# Side-chain changes in a minibinder against a DUF1292 protein

The target is a DUF1292 domain-containing protein from Paenibacillaceae.

Target sequence: MMRIERLNRLKETYGREIELIDGEGGTETFELLAEYRVGDAVYAALQTPDMRRNDEIAFFRVETRDDGSFELADIEDEDEWETAAEGYDELIFEESAGDRGSLE

Starting minibinder sequence: PLSLLLNADIYEITLEPIEEKDGEILYKLRIKFYDKKGNKYLLIIRILVKDGKIIAIYIGPPYYRPAQ

The two are predicted to dock like this:
Amino acid sequence: MMRIERLNRLKETYGREIELIDGEGGTETFELLAEYRVGDAVYAALQTPDMRRNDEIAFFRVETRDDGSFELADIEDEDEWETAAEGYDELIFEESAGDRGSLE
Amino acid sequence: PLSLLLNADIYEITLEPIEEKDGEILYKLRIKFYDKKGNKYLLIIRILVKDGKIIAIYIGPPYYRPAQ
């Protein structure tokens, strides 16, 4: 139904952790859970230790600047946010099914 | 987890078949709800059915979007 592709550009650029500037000017370190494409859009799923304790996952749209650097943008549209969240869920589920191989 | 549903304002429930193989049908149940603070959640549950019986249930984490 939904075609989803895992990407590794953010991981190759920043490693497994990404620092984001919060609204108060401080930095917060997020674990990069996944970068993935859904249709024409690219998303990232990120999580802090506090979010993990609450079973929360943050989703951002990944945008590429003119100089080739990446920006993580807020997803303000609710339907787009749902697409990002469901895409992540499908990616993780498919990767679990892939561990079972092509057995059936 | 499921305890979030006790005080949820559920506004959409959808159930759709997503895969059929070897006499088994995999359904995706999507539950969209708000908590009392207005935070939005998406809960995705996959249900595997064979011969009219539920044989597995996979409950994903609730995906969370804070109120603006």
């Amino acid at each position: 139904m939904m075609r989803i592709e895992r990407l590794n550009r953010l991981k190759e650029t920043y490693g497994r952790e990404i620092e984001l500037i919060d609204g108060e000017g401080g930095t917060e370190t997020f674990e990069l859970l996944a970068e993935y494409r859904v249709g024409d859009a690219v998303y990232a799923a990120l999580q802090t230790p506090d979010m993990r304790r609450n079973d929360e996952i943050a989703f951002f749209r990944v945008e590429t600047r003119d100089d080739g650097s990446f920006e993580l943008a807020d997803i303000e549209d609710e339907d787009e946010w749902e697409t990002a969240a469901e895409g992540y869920d499908e990616l993780i589920f498919e990767e679990s099914a892939g561990d079972r191989g092509s057995l059936e | 987890p499921l305890s979030l549903l006790l005080n949820a304002d559920i506004y959409e429930i959808t159930l759709e078949p997503i895969e059929e193989k070897d006499g088994e049908i995999l359904y995706k149940l999507r539950i969209k709800f708000y908590d009392k603070k207005g935070n939005k959640y998406l809960l995705i549950i996959r249900i595997l059915v064979k011969d009219g019986k539920i044989i597995a249930i996979y409950i994903g984490p609730p995906y969370y979007r804070p109120a603006q």

All structures and outcomes described here are computed predictions, and none has been measured.

## 1. Tyr64 to Lys

After binder Tyr64 is changed to Lys, predicted binding is better than that of the starting design. In the binder's fourth strand, the tyrosine rests against target Glu56. Lysine keeps that contact and adds a salt bridge, which plausibly outweighs the one lost between binder Lys40 and target Glu82. This variant becomes the current lead.

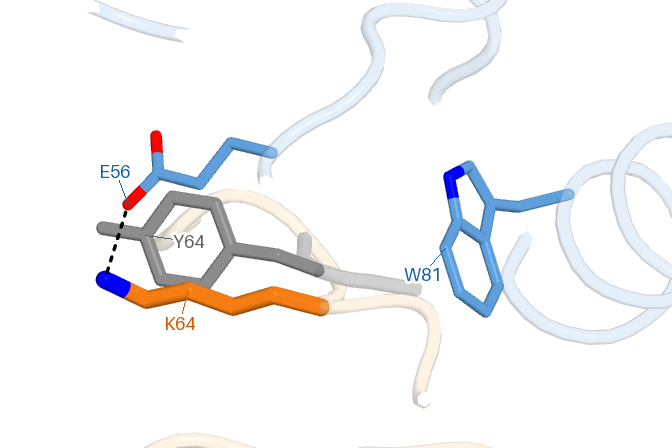
Binder Tyr64 to Lys beside target Glu56 and Trp81, with the old side chain gray, the new one orange and target residues blue. Here and below, any dashes link polar atoms that lie close in one sampled model; a bond that most other predictions lack is treated as absent in the text.

## 2. Gly60 to Ser and Pro62 to Lys

For Gly60 to Ser with Pro62 to Lys, both in the fourth strand, the model predicts improved binding. Proline only grazes target Asp55, whereas Lys62 forms backbone hydrogen bonds with target Asp55 and Ile57, a hydrogen bond to the Asn54 backbone and a salt bridge with Glu56. Ser60, like the glycine, stays peripheral. Replacing proline frees a backbone amide and probably helps the two proteins pair their strands, although neither change is tested alone. Both are carried forward.

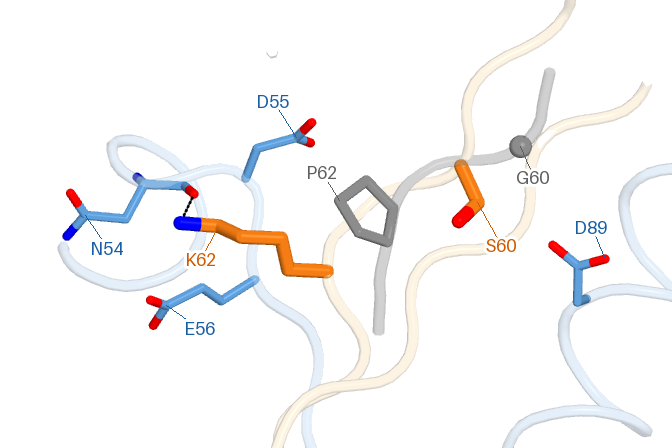
Binder Pro62 to Lys and Gly60 to Ser, with target Asn54, Asp55, Glu56 and Asp89.

## 3. Pro61 to Lys and Arg65 to Met

Pro61 to Lys with Arg65 to Met amounts to a large loss in predicted binding. Fourth-strand Arg65 hydrogen-bonds to the backbone of target Glu76 and lies against Glu78 and Trp81. Methionine still meets the tryptophan but cannot donate that bond. Lys61 retains proline's contact with target Ile57 while giving up Asp55. Either loss could contribute, and the current lead stands.

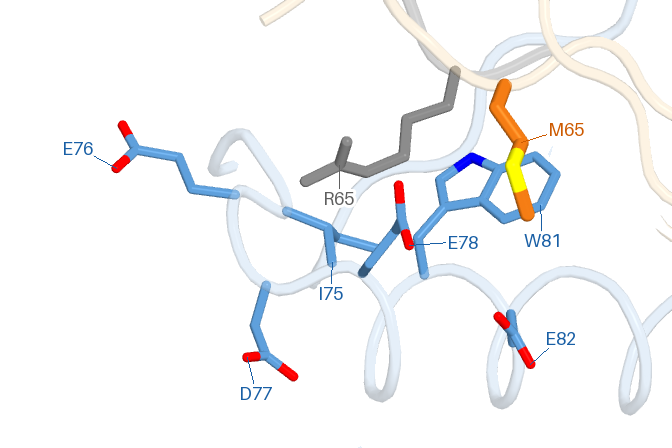
Binder Arg65 to Met, with target Glu76, Glu78, Trp81 and Glu82.

## 4. Asp22 to Asn, Tyr41 to Gln and Arg46 to Lys

With Asp22 to Asn, Tyr41 to Gln and Arg46 to Lys, predicted binding is on par with that of the current lead. In the third strand, Gln41 hydrogen-bonds to target Glu56 where tyrosine leaned against it. Lys46 preserves arginine's contacts with target Asp89 and Phe93 and adds a salt bridge to Glu90. Binder loop residue 22 makes no lasting contact in either form. The changes appear to exchange comparable interactions, and none is kept from this variant.

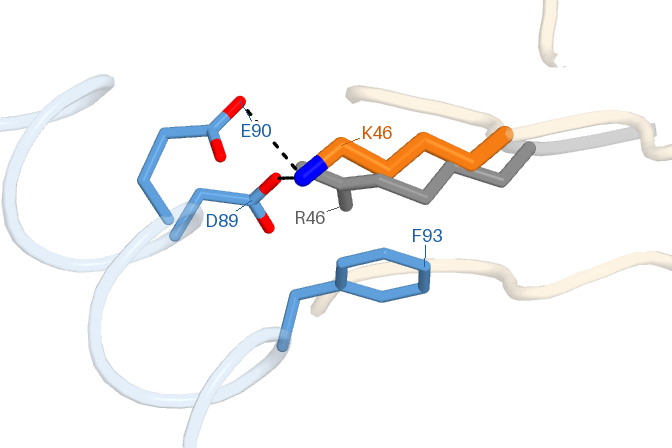
Binder Arg46 to Lys, with target Asp89, Glu90 and Phe93.

## 5. Lys32 to His and Arg46 to Lys

The model returns essentially unaltered binding for Lys32 to His with Arg46 to Lys. Second-strand Lys32 forms a salt bridge with target Glu82, which the shorter, mostly neutral histidine scarcely reaches. Lys46 again stands in for arginine. The lost bridge seems dispensable, perhaps because binder Arg30 also pairs with Glu82. The current lead is retained.

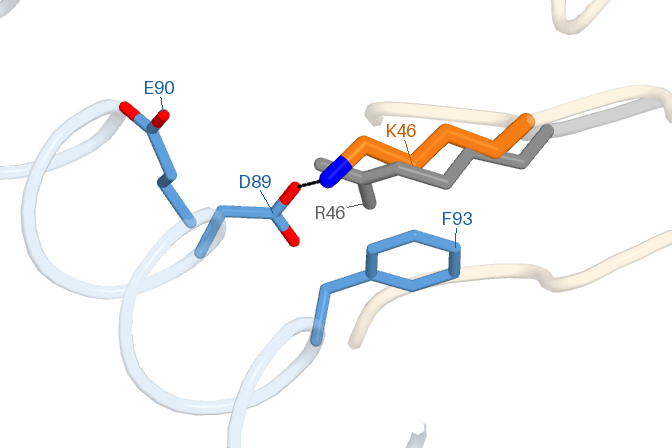
Binder Arg46 to Lys, near target Asp89, Glu90 and Phe93.

## 6. Lys32 to Arg and Ser60 to Lys

Lys32 to Arg with Ser60 to Lys counts as a major setback for predicted binding. Arg32 conserves the salt bridge to target Glu82. Ser60 lightly brushes target Asp55 and Asp89, while Lys60 brushes Asp89 and Ile92 without forming a salt bridge. Position 60 may need a small residue, but the contacts do not explain so large a decline. Both changes are discarded.

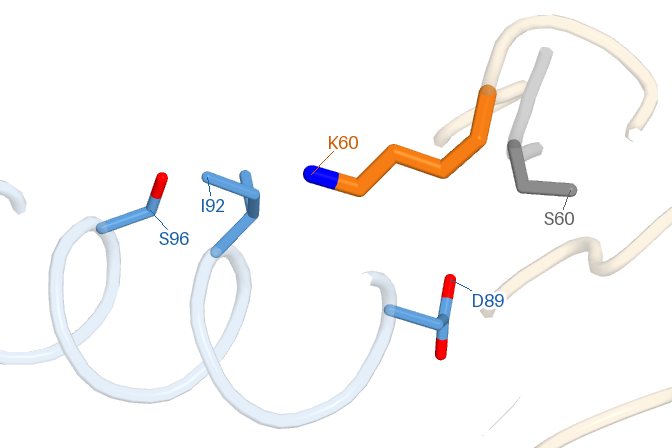
Binder Ser60 to Lys, with target Asp89, Ile92 and Ser96.

## 7. Lys32 to His and Tyr63 to Glu

After Lys32 to His and Tyr63 to Glu, predicted binding is far worse than that of the current lead. Fourth-strand Tyr63 nestles among target Ile57, Phe59, Trp81, Ala85 and Tyr88 and hydrogen-bonds to Asp89. Glutamate loses Ile57, Tyr88 and the hydrogen bond, and brings a negative charge into a largely hydrophobic site beside Asp89. His32 again gives up the bridge to target Glu82, but variant 5 tolerates this, making Glu63 the likelier cause. Neither change is kept.

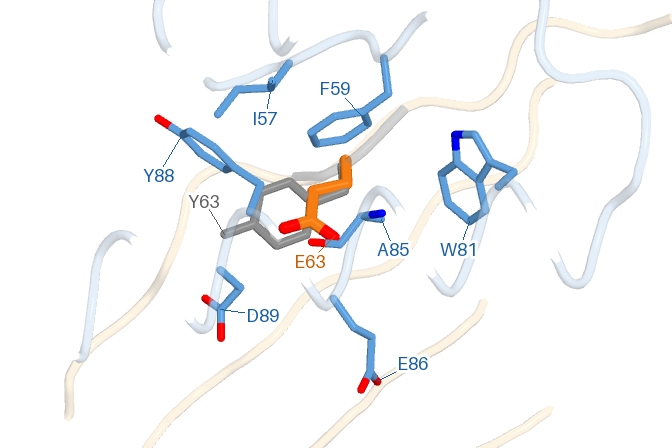
Binder Tyr63 to Glu, with target Ile57, Phe59, Trp81, Ala85, Tyr88 and Asp89.

## 8. Leu48 to Met

Modelled binding is effectively unchanged by Leu48 to Met. This third-strand leucine only skims target Leu103, and methionine settles against Arg100 instead. Both partners lie in a loop near the target's C terminus, where such an exchange may be worth little. The current lead keeps leucine.

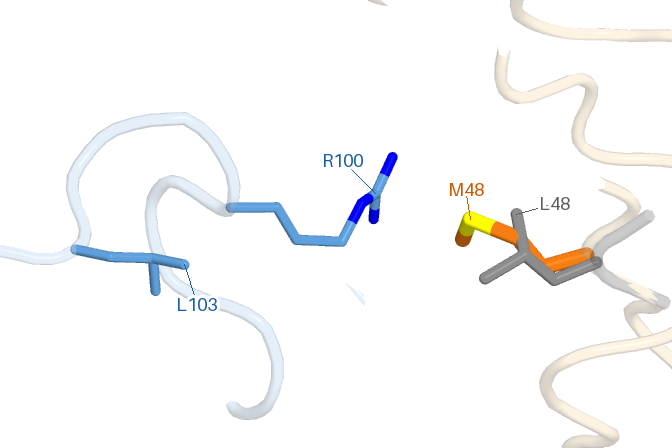
Binder Leu48 to Met, with target Arg100 and Leu103.

## 9. Lys62 to Phe, Lys64 to Tyr and Arg65 to Ile

Together, Lys62 to Phe, Lys64 to Tyr and Arg65 to Ile represent a large loss in predicted binding. Backbone pairing with target Asp55 and Ile57 survives, but the salt bridges to Glu56 disappear, as do the hydrogen bonds to the Asn54 and Glu76 backbones. Strand pairing with uncharged side chains appears to be a poor match for this acidic surface, though the individual effects cannot be separated. The variant is set aside.

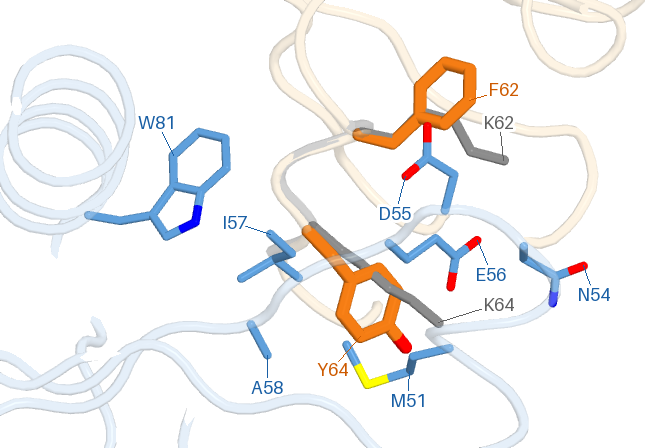
Binder Lys62 to Phe and Lys64 to Tyr, with target Met51, Asn54, Asp55, Glu56 and Ile57.

## 10. Lys32 to Ala, Lys62 to Arg and Arg65 to Met

Following Lys32 to Ala, Lys62 to Arg and Arg65 to Met, predicted binding falls far below that of the current lead. Arg62 reproduces the lysine's contacts, and Ala32 drops the seemingly dispensable bridge to target Glu82. Met65 stays against target Glu78 and Trp81 but lacks the hydrogen bond to the Glu76 backbone. That loss, shared with variant 3, casts suspicion on Met65 without isolating it. None of these changes is adopted.

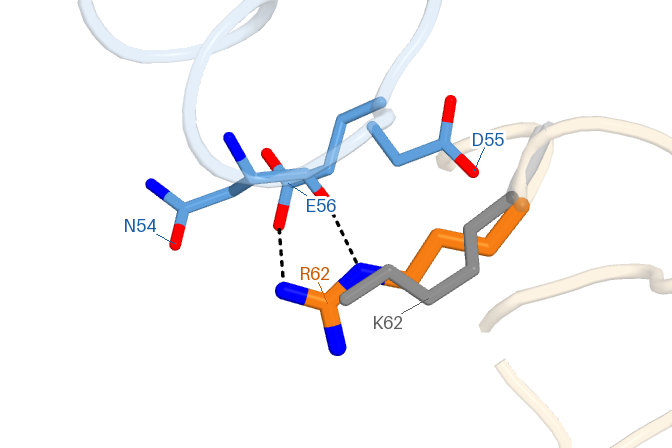
Binder Lys62 to Arg, with target Asn54, Asp55 and Glu56.

## 11. Tyr58 to Glu and Lys64 to Tyr

For Tyr58 to Glu with Lys64 to Tyr, the model gives about the same binding. Fourth-strand position 58 loses only a faint contact with target Phe93. Tyr64 forfeits the salt bridge to target Glu56, yet lies against Glu56 and Met51 and keeps its backbone bond with Ile57. A charge here may matter less than in variant 1, now that binder Lys62 also pairs with Glu56. The current lead is unchanged.

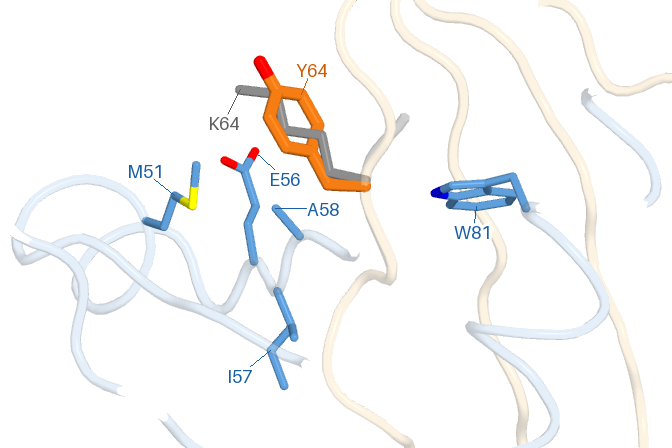
Binder Lys64 to Tyr, with target Met51, Glu56 and Ile57.

## 12. Leu4 to Phe, Asp22 to Asn and Arg46 to Lys

Leu4 to Phe, Asp22 to Asn and Arg46 to Lys jointly yield a gain in predicted binding. Neither position 4, in the binder's helix, nor loop position 22 steadily engages the target before or after. Lys46 keeps arginine's contacts with target Asp89 and Phe93. Binder Ile44 gains contact with target Glu86, but it also does so in the neutral variants 4 and 5, so the contacts leave the improvement unexplained. All three changes enter the current lead.

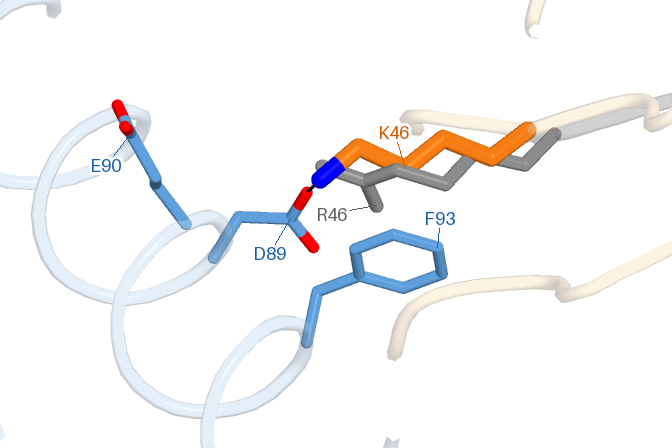
Binder Arg46 to Lys, alongside target Asp89, Glu90 and Phe93.

## 13. Arg30 to Glu, Ile44 to Val and Tyr63 to Arg

With Arg30 to Glu, Ile44 to Val and Tyr63 to Arg, predicted binding is far worse than that of the current lead. The model cannot place this binder reliably, so only the former contacts can be interpreted. Second-strand Arg30 bridges to target Glu82 and Glu86, third-strand Ile44 touches Glu86 and Asp89, and binder Tyr63 fills the hydrophobic site. Charge reversal, a smaller side chain and loss of the aromatic ring could each contribute. The variant is rejected.

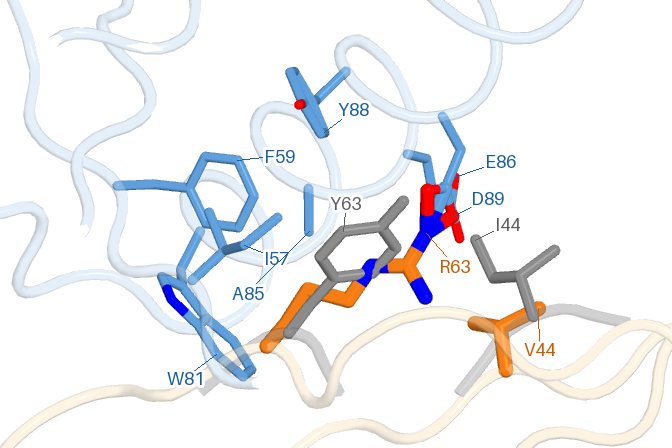
Binder Tyr63 to Arg and Ile44 to Val, with target Phe59, Trp81, Glu86, Tyr88 and Asp89.

## 14. Lys40 to His and Lys64 to Thr

The model predicts impaired binding for Lys40 to His with Lys64 to Thr. Third-strand His40 touches target Glu78 without the lysine's salt bridge. Thr64 keeps the backbone bond to target Ile57 and gains contacts with Ala58 and Trp81, but unlike lysine or tyrosine it does not engage Glu56. Weaker interaction with either glutamate could account for the decline, and both lysines stay in the current lead.

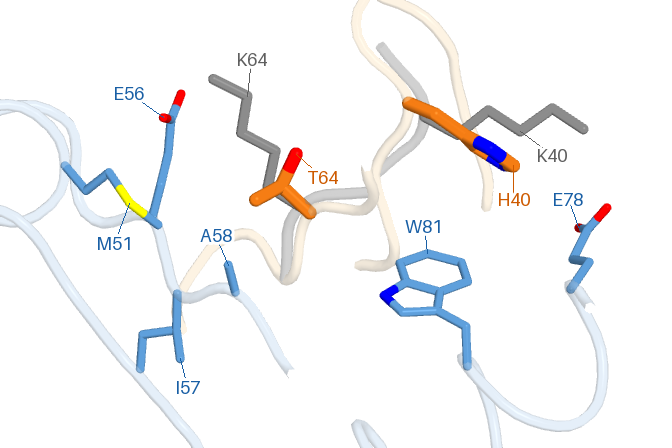
Binder Lys64 to Thr and Lys40 to His, with target Glu56, Ile57, Ala58, Glu78 and Trp81.

## 15. Ile55 to Lys

Ile55 to Lys is best described as neutral for predicted binding. Neither side chain at this fourth-strand position holds a contact with the target, suggesting that added positive charge achieves little without a partner. Isoleucine is retained.

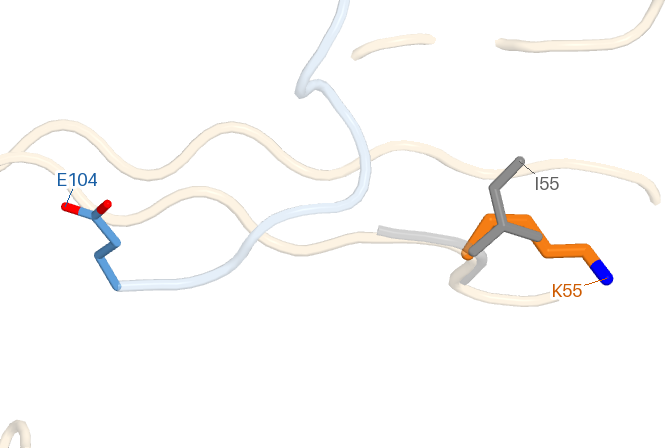
Binder Ile55 to Lys, with target Glu104.

## 16. Arg65 to Lys

After Arg65 to Lys, predicted binding is comparable to that of the current lead. Lysine preserves the hydrogen bond to the target's Glu76 backbone and the contacts with Glu78 and Trp81. Set beside the methionine and isoleucine variants, this suggests that the position needs a long, positively charged hydrogen-bond donor, a role either basic residue can fill. The current lead keeps arginine.

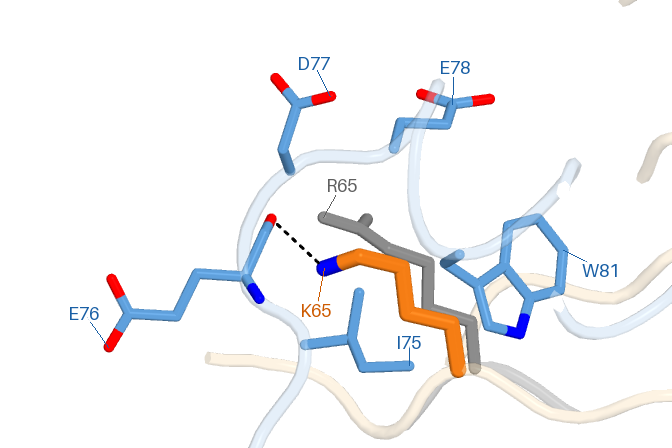
Binder Arg65 to Lys, with target Glu76, Glu78 and Trp81.

## 17. Tyr41 to Asn and Lys62 to Glu

Modelled binding is severely impaired by Tyr41 to Asn with Lys62 to Glu. Asn41 loses the tyrosine's hydrogen bond and close contact with target Glu56. Glu62 maintains backbone pairing, but drops the bond to target Asn54 and sets a like charge beside Glu56 in place of a salt bridge. Both changes thus undermine interactions with the same glutamate, a probable reason for the result. Neither is carried forward.

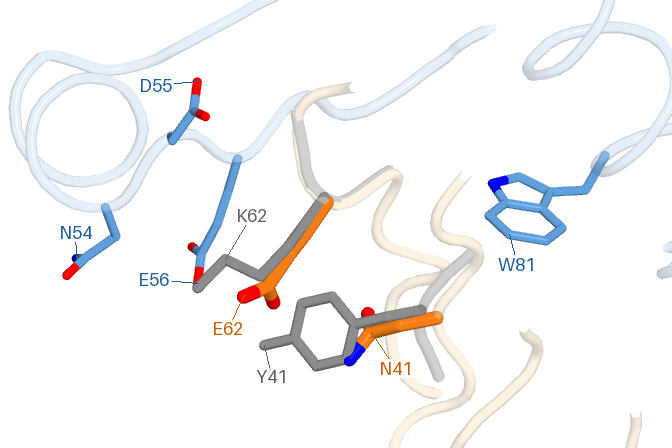
Binder Lys62 to Glu and Tyr41 to Asn, with target Asn54, Asp55, Glu56 and Trp81.

## 18. Arg30 to Gln, Pro61 to Lys and Lys62 to Leu

Arg30 to Gln, Pro61 to Lys and Lys62 to Leu add up to a large loss in predicted binding. Gln30 still touches target Glu86 but lacks the salt bridges to it and Glu82. Leu62 merely grazes target Asp55, losing the lysine's hydrogen bonds and its bridge to Glu56, and binder Tyr41 also leaves Glu56. A new salt bridge from Lys61 to target Asp55 apparently cannot compensate. The current lead stands.

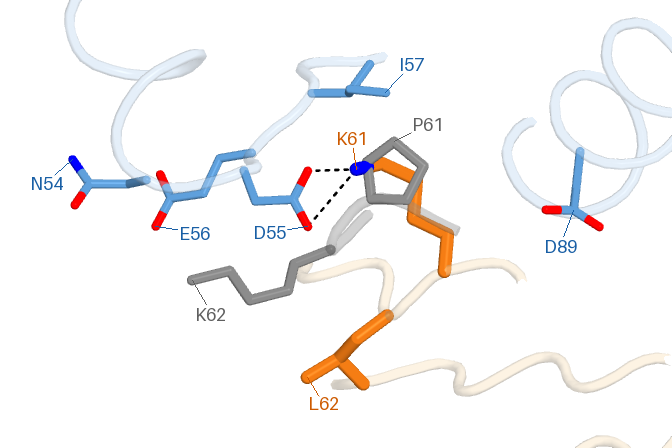
Binder Lys62 to Leu and Pro61 to Lys, with target Asn54, Asp55, Glu56 and Ile57.

## The final design and what the predictions favor

The best design overall is variant 12, which has a confidently modelled interface and far better predicted binding than the start. It carries Leu4 to Phe, Asp22 to Asn, Arg46 to Lys, Gly60 to Ser, Pro62 to Lys and Tyr64 to Lys.

Final sequence: PLSFLLNADIYEITLEPIEEKNGEILYKLRIKFYDKKGNKYLLIIKILVKDGKIIAIYISPKYKRPAQ

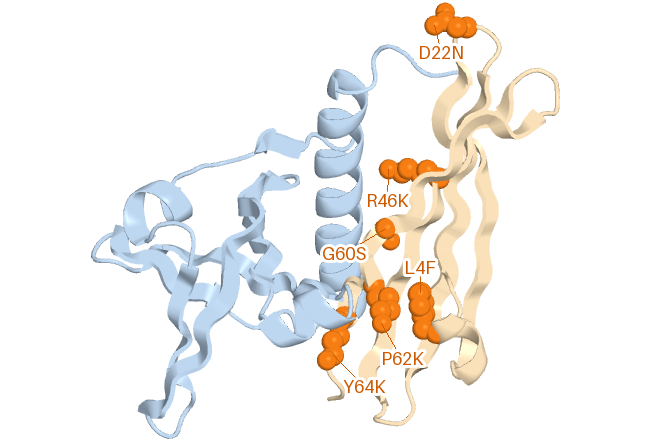
The final complex, with the target pale blue, the binder pale orange and side chains that differ from the start as orange spheres.

The predictions favor a binder whose fourth strand pairs with the target backbone at Asp55 and Ile57 and places Tyr63 in the hydrophobic site between the target's strand and helix. Around this tyrosine they favor long basic side chains: lysine at 62 for target Glu56, and arginine or lysine at 65 for the Glu76 backbone and Trp81. Binder positions 41 and 64 appear more flexible provided they still engage Glu56, with tyrosine or glutamine at 41 and lysine or tyrosine at 64.

Along the target's acidic helix, the favored design presents Lys28, Arg30, Lys32, Lys40 and Lys46, of which Lys32 seems dispensable. Binder Leu26, Leu42, Ile44 and Tyr58 supply nonpolar contact with the same helix.

Because most changes occur in combination, the features to avoid are inferred. The predictions disfavor acidic residues facing target Glu56, Glu82, Glu86 or Asp89, charged replacements for binder Tyr63, hydrophobic residues at binder positions 62 and 65, and possibly lysine at 60 or 61. They favor positive charge where it reaches a specific carboxylate or backbone carbonyl while leaving the strand pairing and the tyrosine in place.